Designing a minibinder against a bacterial DUF2147 protein

A phenylalanine, set where a short glycine-proline loop runs into a strand, is the most distinctive residue of this site. It belongs to the target, a bacterial DUF2147 domain-containing protein, and the helices of a 63-residue minibinder gather around it. All structures and outcomes here are computed predictions, and none has been tested by experiment.

Target sequence: MSKFAKAACLASVLGLFSHMALADSAAGVWKTIDDETKQAKALVQITESASGELNGKIIKLFANPEAVCDKCEGERKGKPVNGMQILWGLKKDGAEWGNGKILDPKSGKIYTSGAKLVEDGKKLRVRGYIGPFFRSQVWERQ

Starting binder: QEEESEVKAFKKLTEKEYEENKKRFLEWLRKKGKLTEDLEKKVEELFKNKDVKEILRIYYKVQ

Computed backbone of the complex, before any changes:
Amino acid sequence: MSKFAKAACLASVLGLFSHMALADSAAGVWKTIDDETKQAKALVQITESASGELNGKIIKLFANPEAVCDKCEGERKGKPVNGMQILWGLKKDGAEWGNGKILDPKSGKIYTSGAKLVEDGKKLRVRGYIGPFFRSQVWERQ
Amino acid sequence: QEEESEVKAFKKLTEKEYEENKKRFLEWLRKKGKLTEDLEKKVEELFKNKDVKEILRIYYKVQ
């Protein structure tokens, strides 16, 4: 009698672990879409710190894998876009992340950035801001 | 100069994003103490016509 009760408790604990890992995390690999061609532009690897802060770097470019950031400033100037950190410092605030930065490698511009998981975590809405204005991108979880 | 790349990005906004950005810009102008009835009408027309270059010119002049 008692041995069967202990086995049932262990099975319940294992089931709970599978629900905690993915629903609330932006960590992983995300596909970005080129707004003009509607084709895959890049894969971005996002990591999430213990405090929930997001950082992201390009790990693949589809159309122009040899691209460099010739319009970037400072140490990024002329560096390969493939492998470049383009998202950083996004701090968790409930179901969203904010007050971070995003780099546009085409223009070399850095914008204040926020992000939100949407469509049950299948997509990440990433925003860049110029003053009061924003532009959104939707990245797809891979 | 760098305004050209911002104009291109702004022109790709959805209609919903244009409307939200208009509301945010009007509120930002109000908080700056710059929003007059005449300026509000001008901003509404600029967004209706998607005159992004002039919208951004106003932003950079005010900031």

That phenylalanine is target F133, flanked by P132 and F134. Target residues are labelled as such throughout, and all other residues, including every mutated one, are the binder's. Each step mutates the current lead, the best design so far, and is compared with it.

Step 1 makes F10M in helix 1 and Y59L in helix 4. F10 rests on target F133, while Y59 lies along target I130, G131, P132 and F133. Consider this pair, which tends to worsen predicted binding and is not kept. Both new side chains still reach target F133, but L59 misses target G131. A broad ring may cover this loop better than leucine does, though the two mutations cannot be separated.

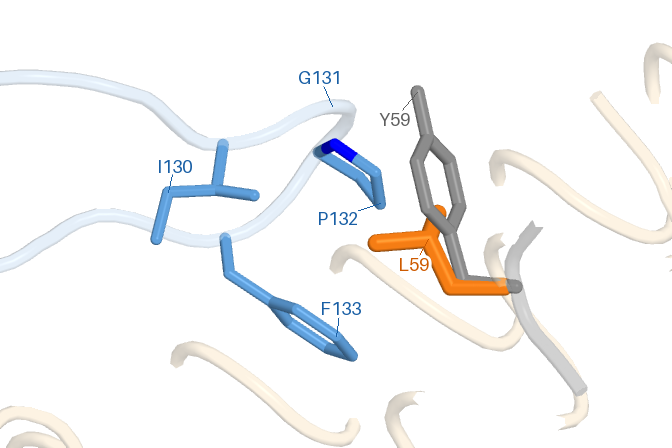
Y59L beside target I130, G131, P132 and F133, with the old side chain gray, the new one orange and target residues blue. Each close-up shows one of several predicted models, with close polar atoms joined by dashes; the discussion ignores those that don't recur across predictions.

Step 2 makes E2S and E6A in helix 1 and K31R in helix 2. E2 touches target K109, E6 touches target I130, and K31 has no lasting contact. Under these mutations, predicted affinity moves sharply downward, so the starting design stays. The binder shifts on the site, with S2 free and A6 against target F133, while E17 leaves target F134 and N21 no longer packs against target F133. Trimming helix 1 without adding anything in return may loosen the whole pose.

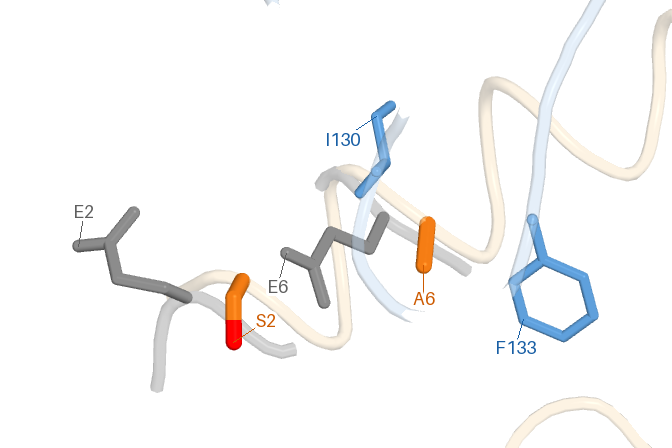
E6A and E2S with target I130 and F133, the old binder laid onto the new pose.

Step 3 makes S5N and K12R in helix 1. S5 grazes target S107, and K12 forms a salt bridge with target E36. Honestly, this mutant looks like a wash in the predictions, and it is set aside. N5 finds no steady partner, and R12 preserves the salt bridge, which suggests that either positive side chain suits this acidic loop.

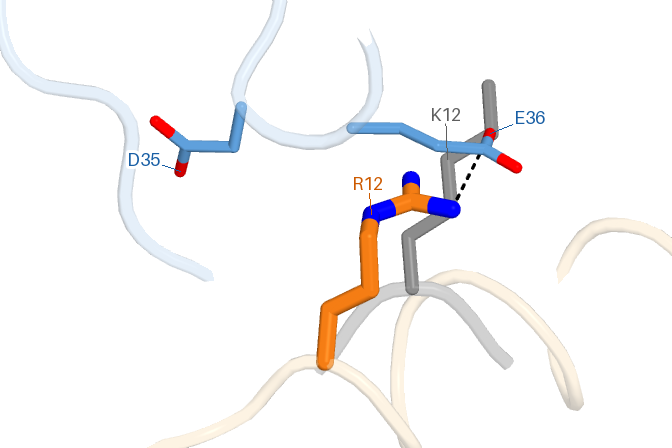
K12R beside target D35 and E36.

Step 4 makes E20N and N21G in helix 2 and I55K in helix 4. E20 leans on target F134 and I55 on target F133, while N21 touches both and hydrogen bonds to the backbone of target F134. Introducing these mutations is predicted to lower binding greatly, and they are dropped. The binder can no longer be placed with confidence, so there are no new contacts to read. Plausible causes are that glycine removes a hydrogen bond and weakens the helix, and that lysine brings charge into a hydrophobic pocket.

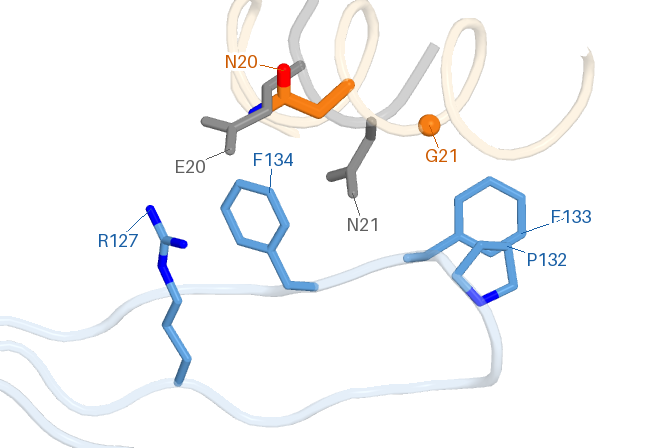
N21G and E20N with target R127, P132, F133 and F134, the variant laid onto the earlier design's pose.

Step 5 makes S5H in helix 1 and L13A in the following loop. S5 only brushes target S107, and L13 lies against target R135. Incorporating both is expected to boost affinity, and this design becomes the current lead. H5 now settles on target S107, while A13 draws back from target R135. Nearby, the backbone of A9 hydrogen bonds to target R135, E6 meets target K109 and F10 reaches target Y111. Helix 1 seems to sit more snugly on the strands, though either mutation could be responsible.

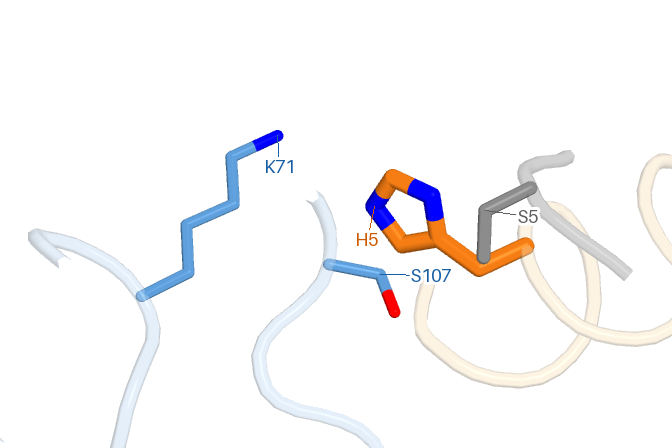
S5H beside target K71 and S107.

Step 6 makes F10L in helix 1 and E40R in helix 3. F10 now spreads over target Y111, Y129, I130, F133, F134 and R135, whereas E40 has no regular partner on the target. For this variant, predicted affinity stays about level, and the current lead is unchanged. L10 touches only target I130 and F133, R40 stays off the interface, and E6 loses a salt bridge to target K109. The shrinking contacts do not explain the even result, unless hydrophobic cover near target F133 is most of what position 10 supplies.

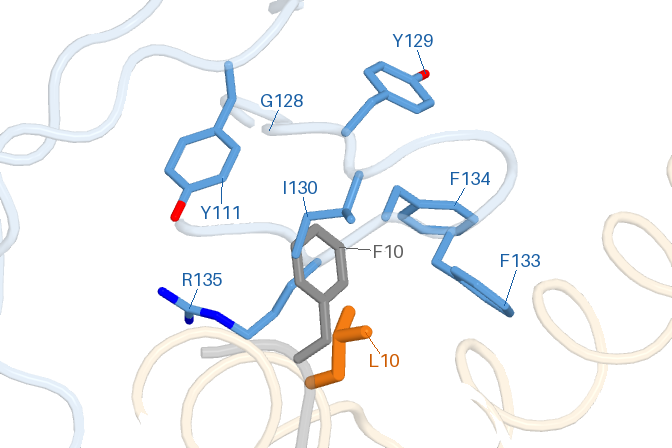
F10L among target Y111, G128, Y129, I130, F133, F134 and R135.

Step 7 makes E6A, A9Y and F10L, all in helix 1. E6 touches target I130 and pairs with target K109, A9 bonds through its backbone to target R135, and F10 has the broad footprint just described. Consider this trio, which tends to improve modelled binding and is carried forward as the current lead. Y9 lies across target Y111, G128, I130 and R135 and hydrogen bonds to the backbone of target G128. L10 keeps to target F133, and A6 just skims target I130.

The tyrosine appears to take over much of the surface that F10 vacates. Glycine has no side chain, so target G128 can leave room for a ring and expose backbone to a polar group. The gain still belongs to the trio, since A9Y is not tested alone.

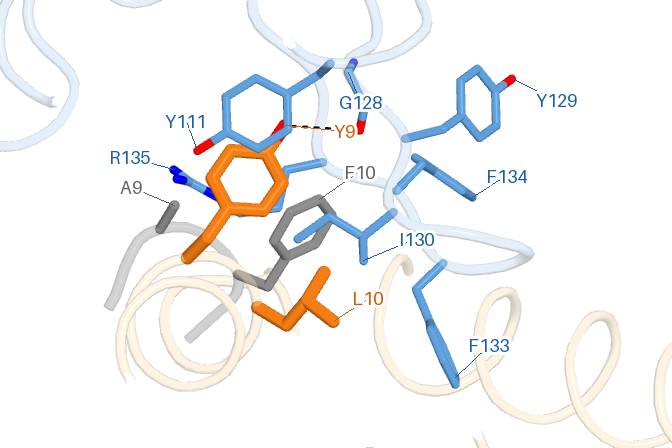
F10L and A9Y among target Y111, G128, Y129, I130, F133, F134 and R135.

Step 8 makes N21Y and R24W in helix 2. N21 hydrogen bonds to the backbone of target F134, and R24 to that of target P132 while lying along target Y129 and F134. Under this pair, computed affinity drops steeply, and the current lead stands. No reliable pose emerges. Bulky rings probably cannot reproduce the hydrogen bonds that align this helix with the target's backbone, however aromatic the surrounding surface is.

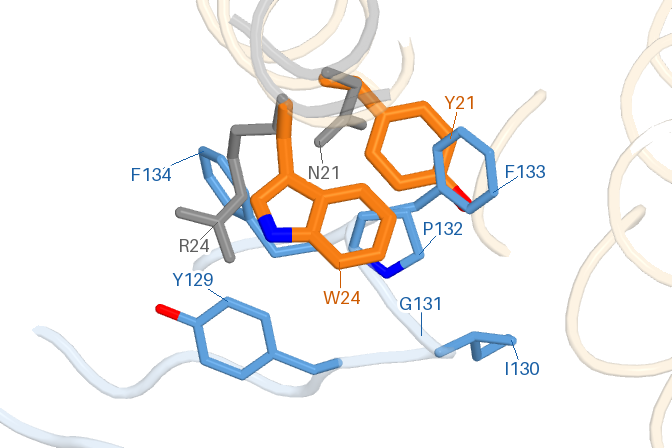
N21Y and R24W with target Y129, I130, G131, P132, F133 and F134, the variant laid onto the earlier design's pose.

Step 9 makes R24Y in helix 2 and L56M in helix 4. R24 spans target Y129, P132 and F134, and L56 presses on target F133. Honestly, this mutant looks like a step backward in predicted binding, and it is discarded. M56 still meets target F133, but Y24 retains only target F134. The lost packing and backbone bond at position 24 are the likelier cause.

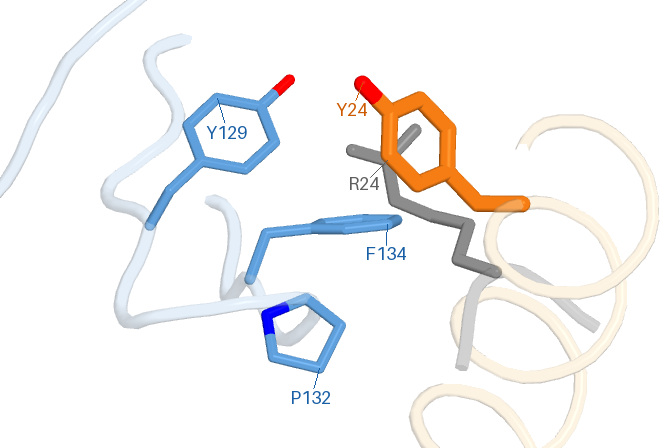
R24Y beside target Y129, P132 and F134.

Step 10 makes Y9Q in helix 1 with N21V and R24F in helix 2. The old residues hydrogen bond to the backbone of target G128, F134 and P132, respectively. Introducing all three is expected to lower binding severely, so none is kept. The binder's position becomes uncertain. Valine and phenylalanine side chains cannot donate hydrogen bonds, and glutamine lacks tyrosine's flat ring, so both helices may lose their footing at once.

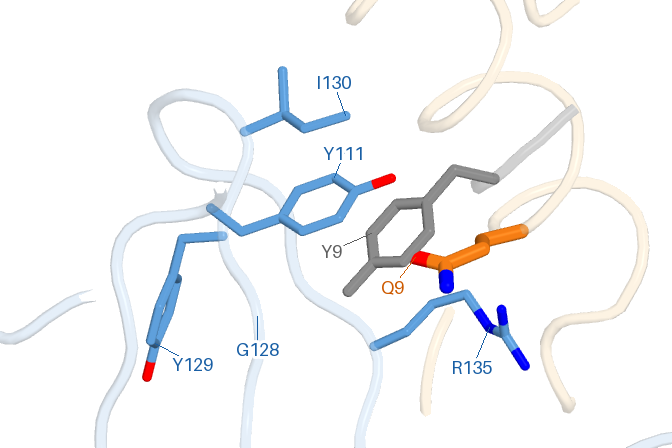
Y9Q with target Y111, G128, Y129, I130 and R135, the variant laid onto the earlier design's pose.

Step 11 makes L10F in helix 1 and R24K in helix 2. L10 touches target F133, and R24 has its backbone bond to target P132. Incorporating the pair is predicted to reduce affinity by a wide margin, and the current lead remains. F10 spreads onto target I130, F134 and R135, while Y9 loses target G128 and I130, hydrogen bond included. K24 holds only target F134. Phenylalanine serves well enough alongside A9, so it may now be competing with Y9 for space. Lysine may add to the loss, keeping arginine's charge but not its hydrogen bond.

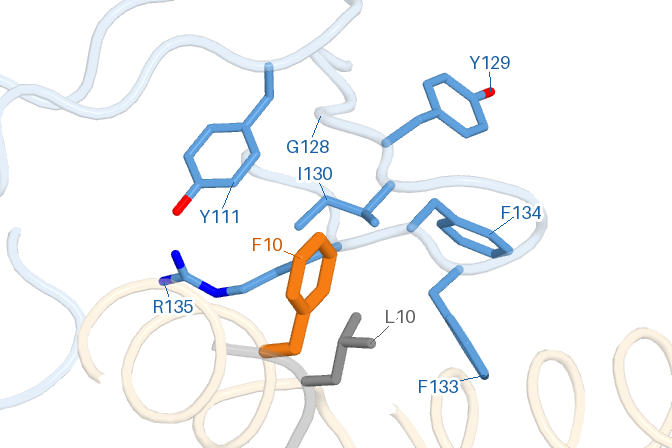
L10F among target Y111, G128, Y129, I130, F133, F134 and R135.

Step 12 makes H5F, Y9H and K12E in helix 1. H5 now rests on target K109 and Y111, Y9 covers the patch around target G128, and K12 pairs with target E36 and touches target R135. For this variant, predicted affinity falls far below that of the current lead, which stays. F5 moves to target K71 and S107, and H9 keeps the bond to target G128, but neither reaches target Y111. E12 gains a salt bridge to target R135 yet sits close to target D35 and E36. Charge repulsion and the lost packing could both contribute.

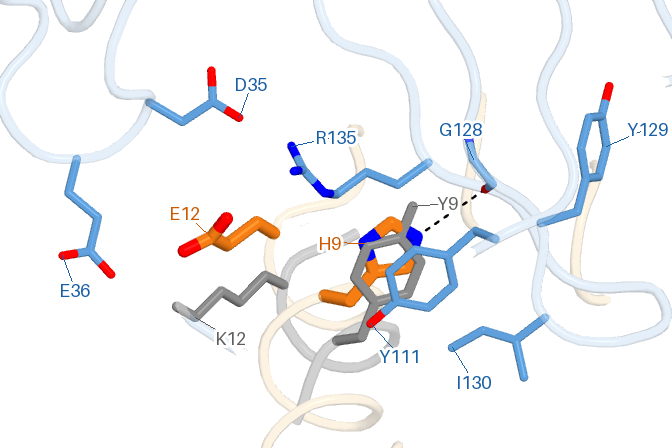
Y9H and K12E with target D35, E36, Y111, G128, Y129, I130 and R135.

Step 13 makes E2S, K31R and K61E, in helices 1, 2 and 4. E2 forms a salt bridge with target K109, and neither lysine has a stable contact. Consider this set, which tends to leave predicted binding alone and is not adopted. None of the new residues engages the target, so that salt bridge seems dispensable. By inference, the loss in step 2 may owe more to E6A, made there without Y9 to support the helix.

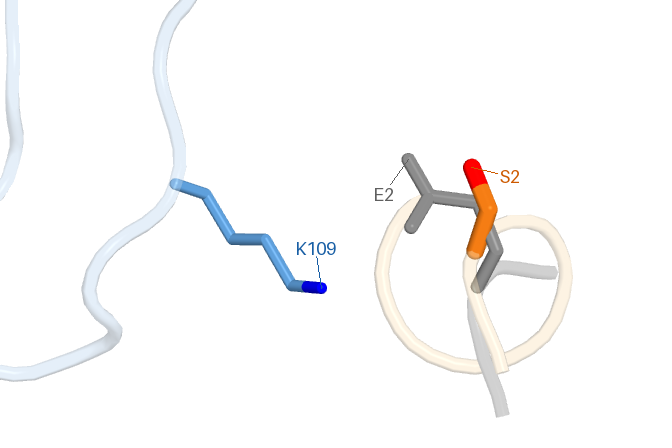
E2S beside target K109.

Step 14 repeats E2S, now with F25L in helix 2. E2 pairs with target K109, and F25 sits against target F133. Under these mutations, modelled affinity hardly moves, and the current lead is retained. S2 is again free, and L25 still touches target F133, although W28 slips off target P132 and F47 off target F133. A smaller hydrophobic side chain appears sufficient at position 25.

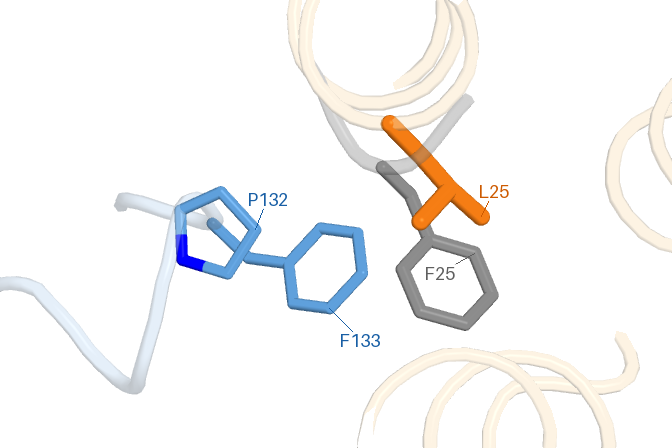
F25L beside target P132 and F133.

Step 15 makes E2K and Y9G in helix 1 and A13S in the loop. E2 pairs with target K109, Y9 fills the space over target G128, and A13 grazes target R135. Honestly, the mutant looks like a setback for predicted binding, and it is left behind. K2, G9 and S13 make only glancing contact, with target I130, R135 and F134 respectively, and K12 ends up near the like charge of target R135. Losing the tyrosine is the most plausible cause, especially as glycine also tends to destabilize helices.

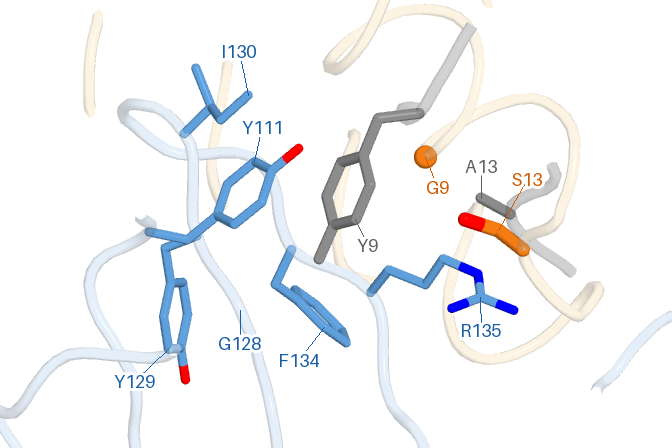
Y9G and A13S with target Y111, G128, Y129, I130, F134 and R135.

Step 16 makes H5A, W28R and I55L, in helices 1, 2 and 4. H5 touches target K109 and Y111, W28 covers target P132, and I55 meets target F133. Introducing these is predicted to lower binding, so they are not kept. L55 maintains its contact, but A5 only brushes target I130 and R28 scarcely reaches target P132. E17 also loses its packing on target F134 and a hydrogen bond to target S136. Since the W28 contact disappears without penalty in step 14, H5A or the new charge at position 28 may matter more.

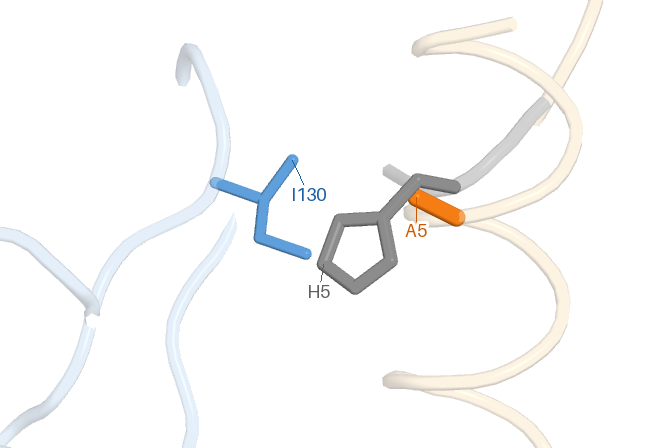
H5A with target I130, the old binder laid onto the new pose.

The best design overall is the one from step 7, carrying S5H, E6A, A9Y, F10L and L13A. It is predicted to bind far better than the start, and its interface is modelled with confidence.

Final binder: QEEEHAVKYLKKATEKEYEENKKRFLEWLRKKGKLTEDLEKKVEELFKNKDVKEILRIYYKVQ

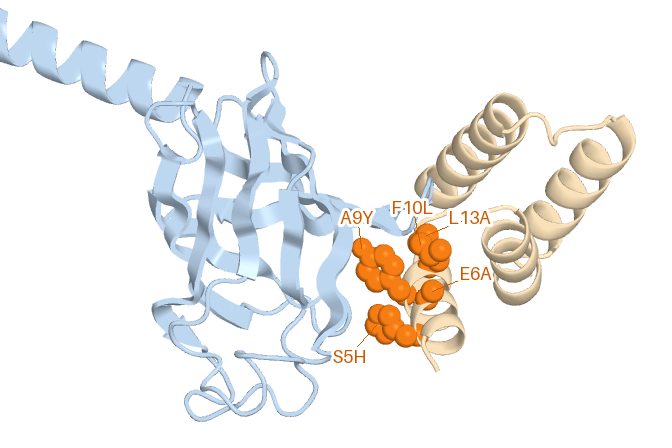
The whole final complex, with the target pale blue, the binder pale orange and side chains that differ from the start as orange spheres.

The predictions favor a hydrophobic pocket around target P132 and F133, built from L10, F25, W28, F47, I55, L56 and Y59, with leucine tolerated at position 25. Beside it they favor side chains that hydrogen bond to the target's backbone: N21 to target F134 and R24 to target P132, with E17 adding bonds to target S136. Every variant that alters position 21 or 24 fares worse, though always in company with other mutations.

On helix 1, the preferred combination is histidine at 5, tyrosine at 9 over target G128, leucine at 10 to leave it room, alanines at 6 and 13, and a positive charge at 12 facing target E36. Positions 2, 31, 40 and 61 appear more forgiving. The predictions argue against an acid at 12, charges in the hydrophobic pocket, glycine in the contacting helices, large rings at both 9 and 10, and trading the backbone hydrogen bonds of N21 and R24 for hydrophobic bulk.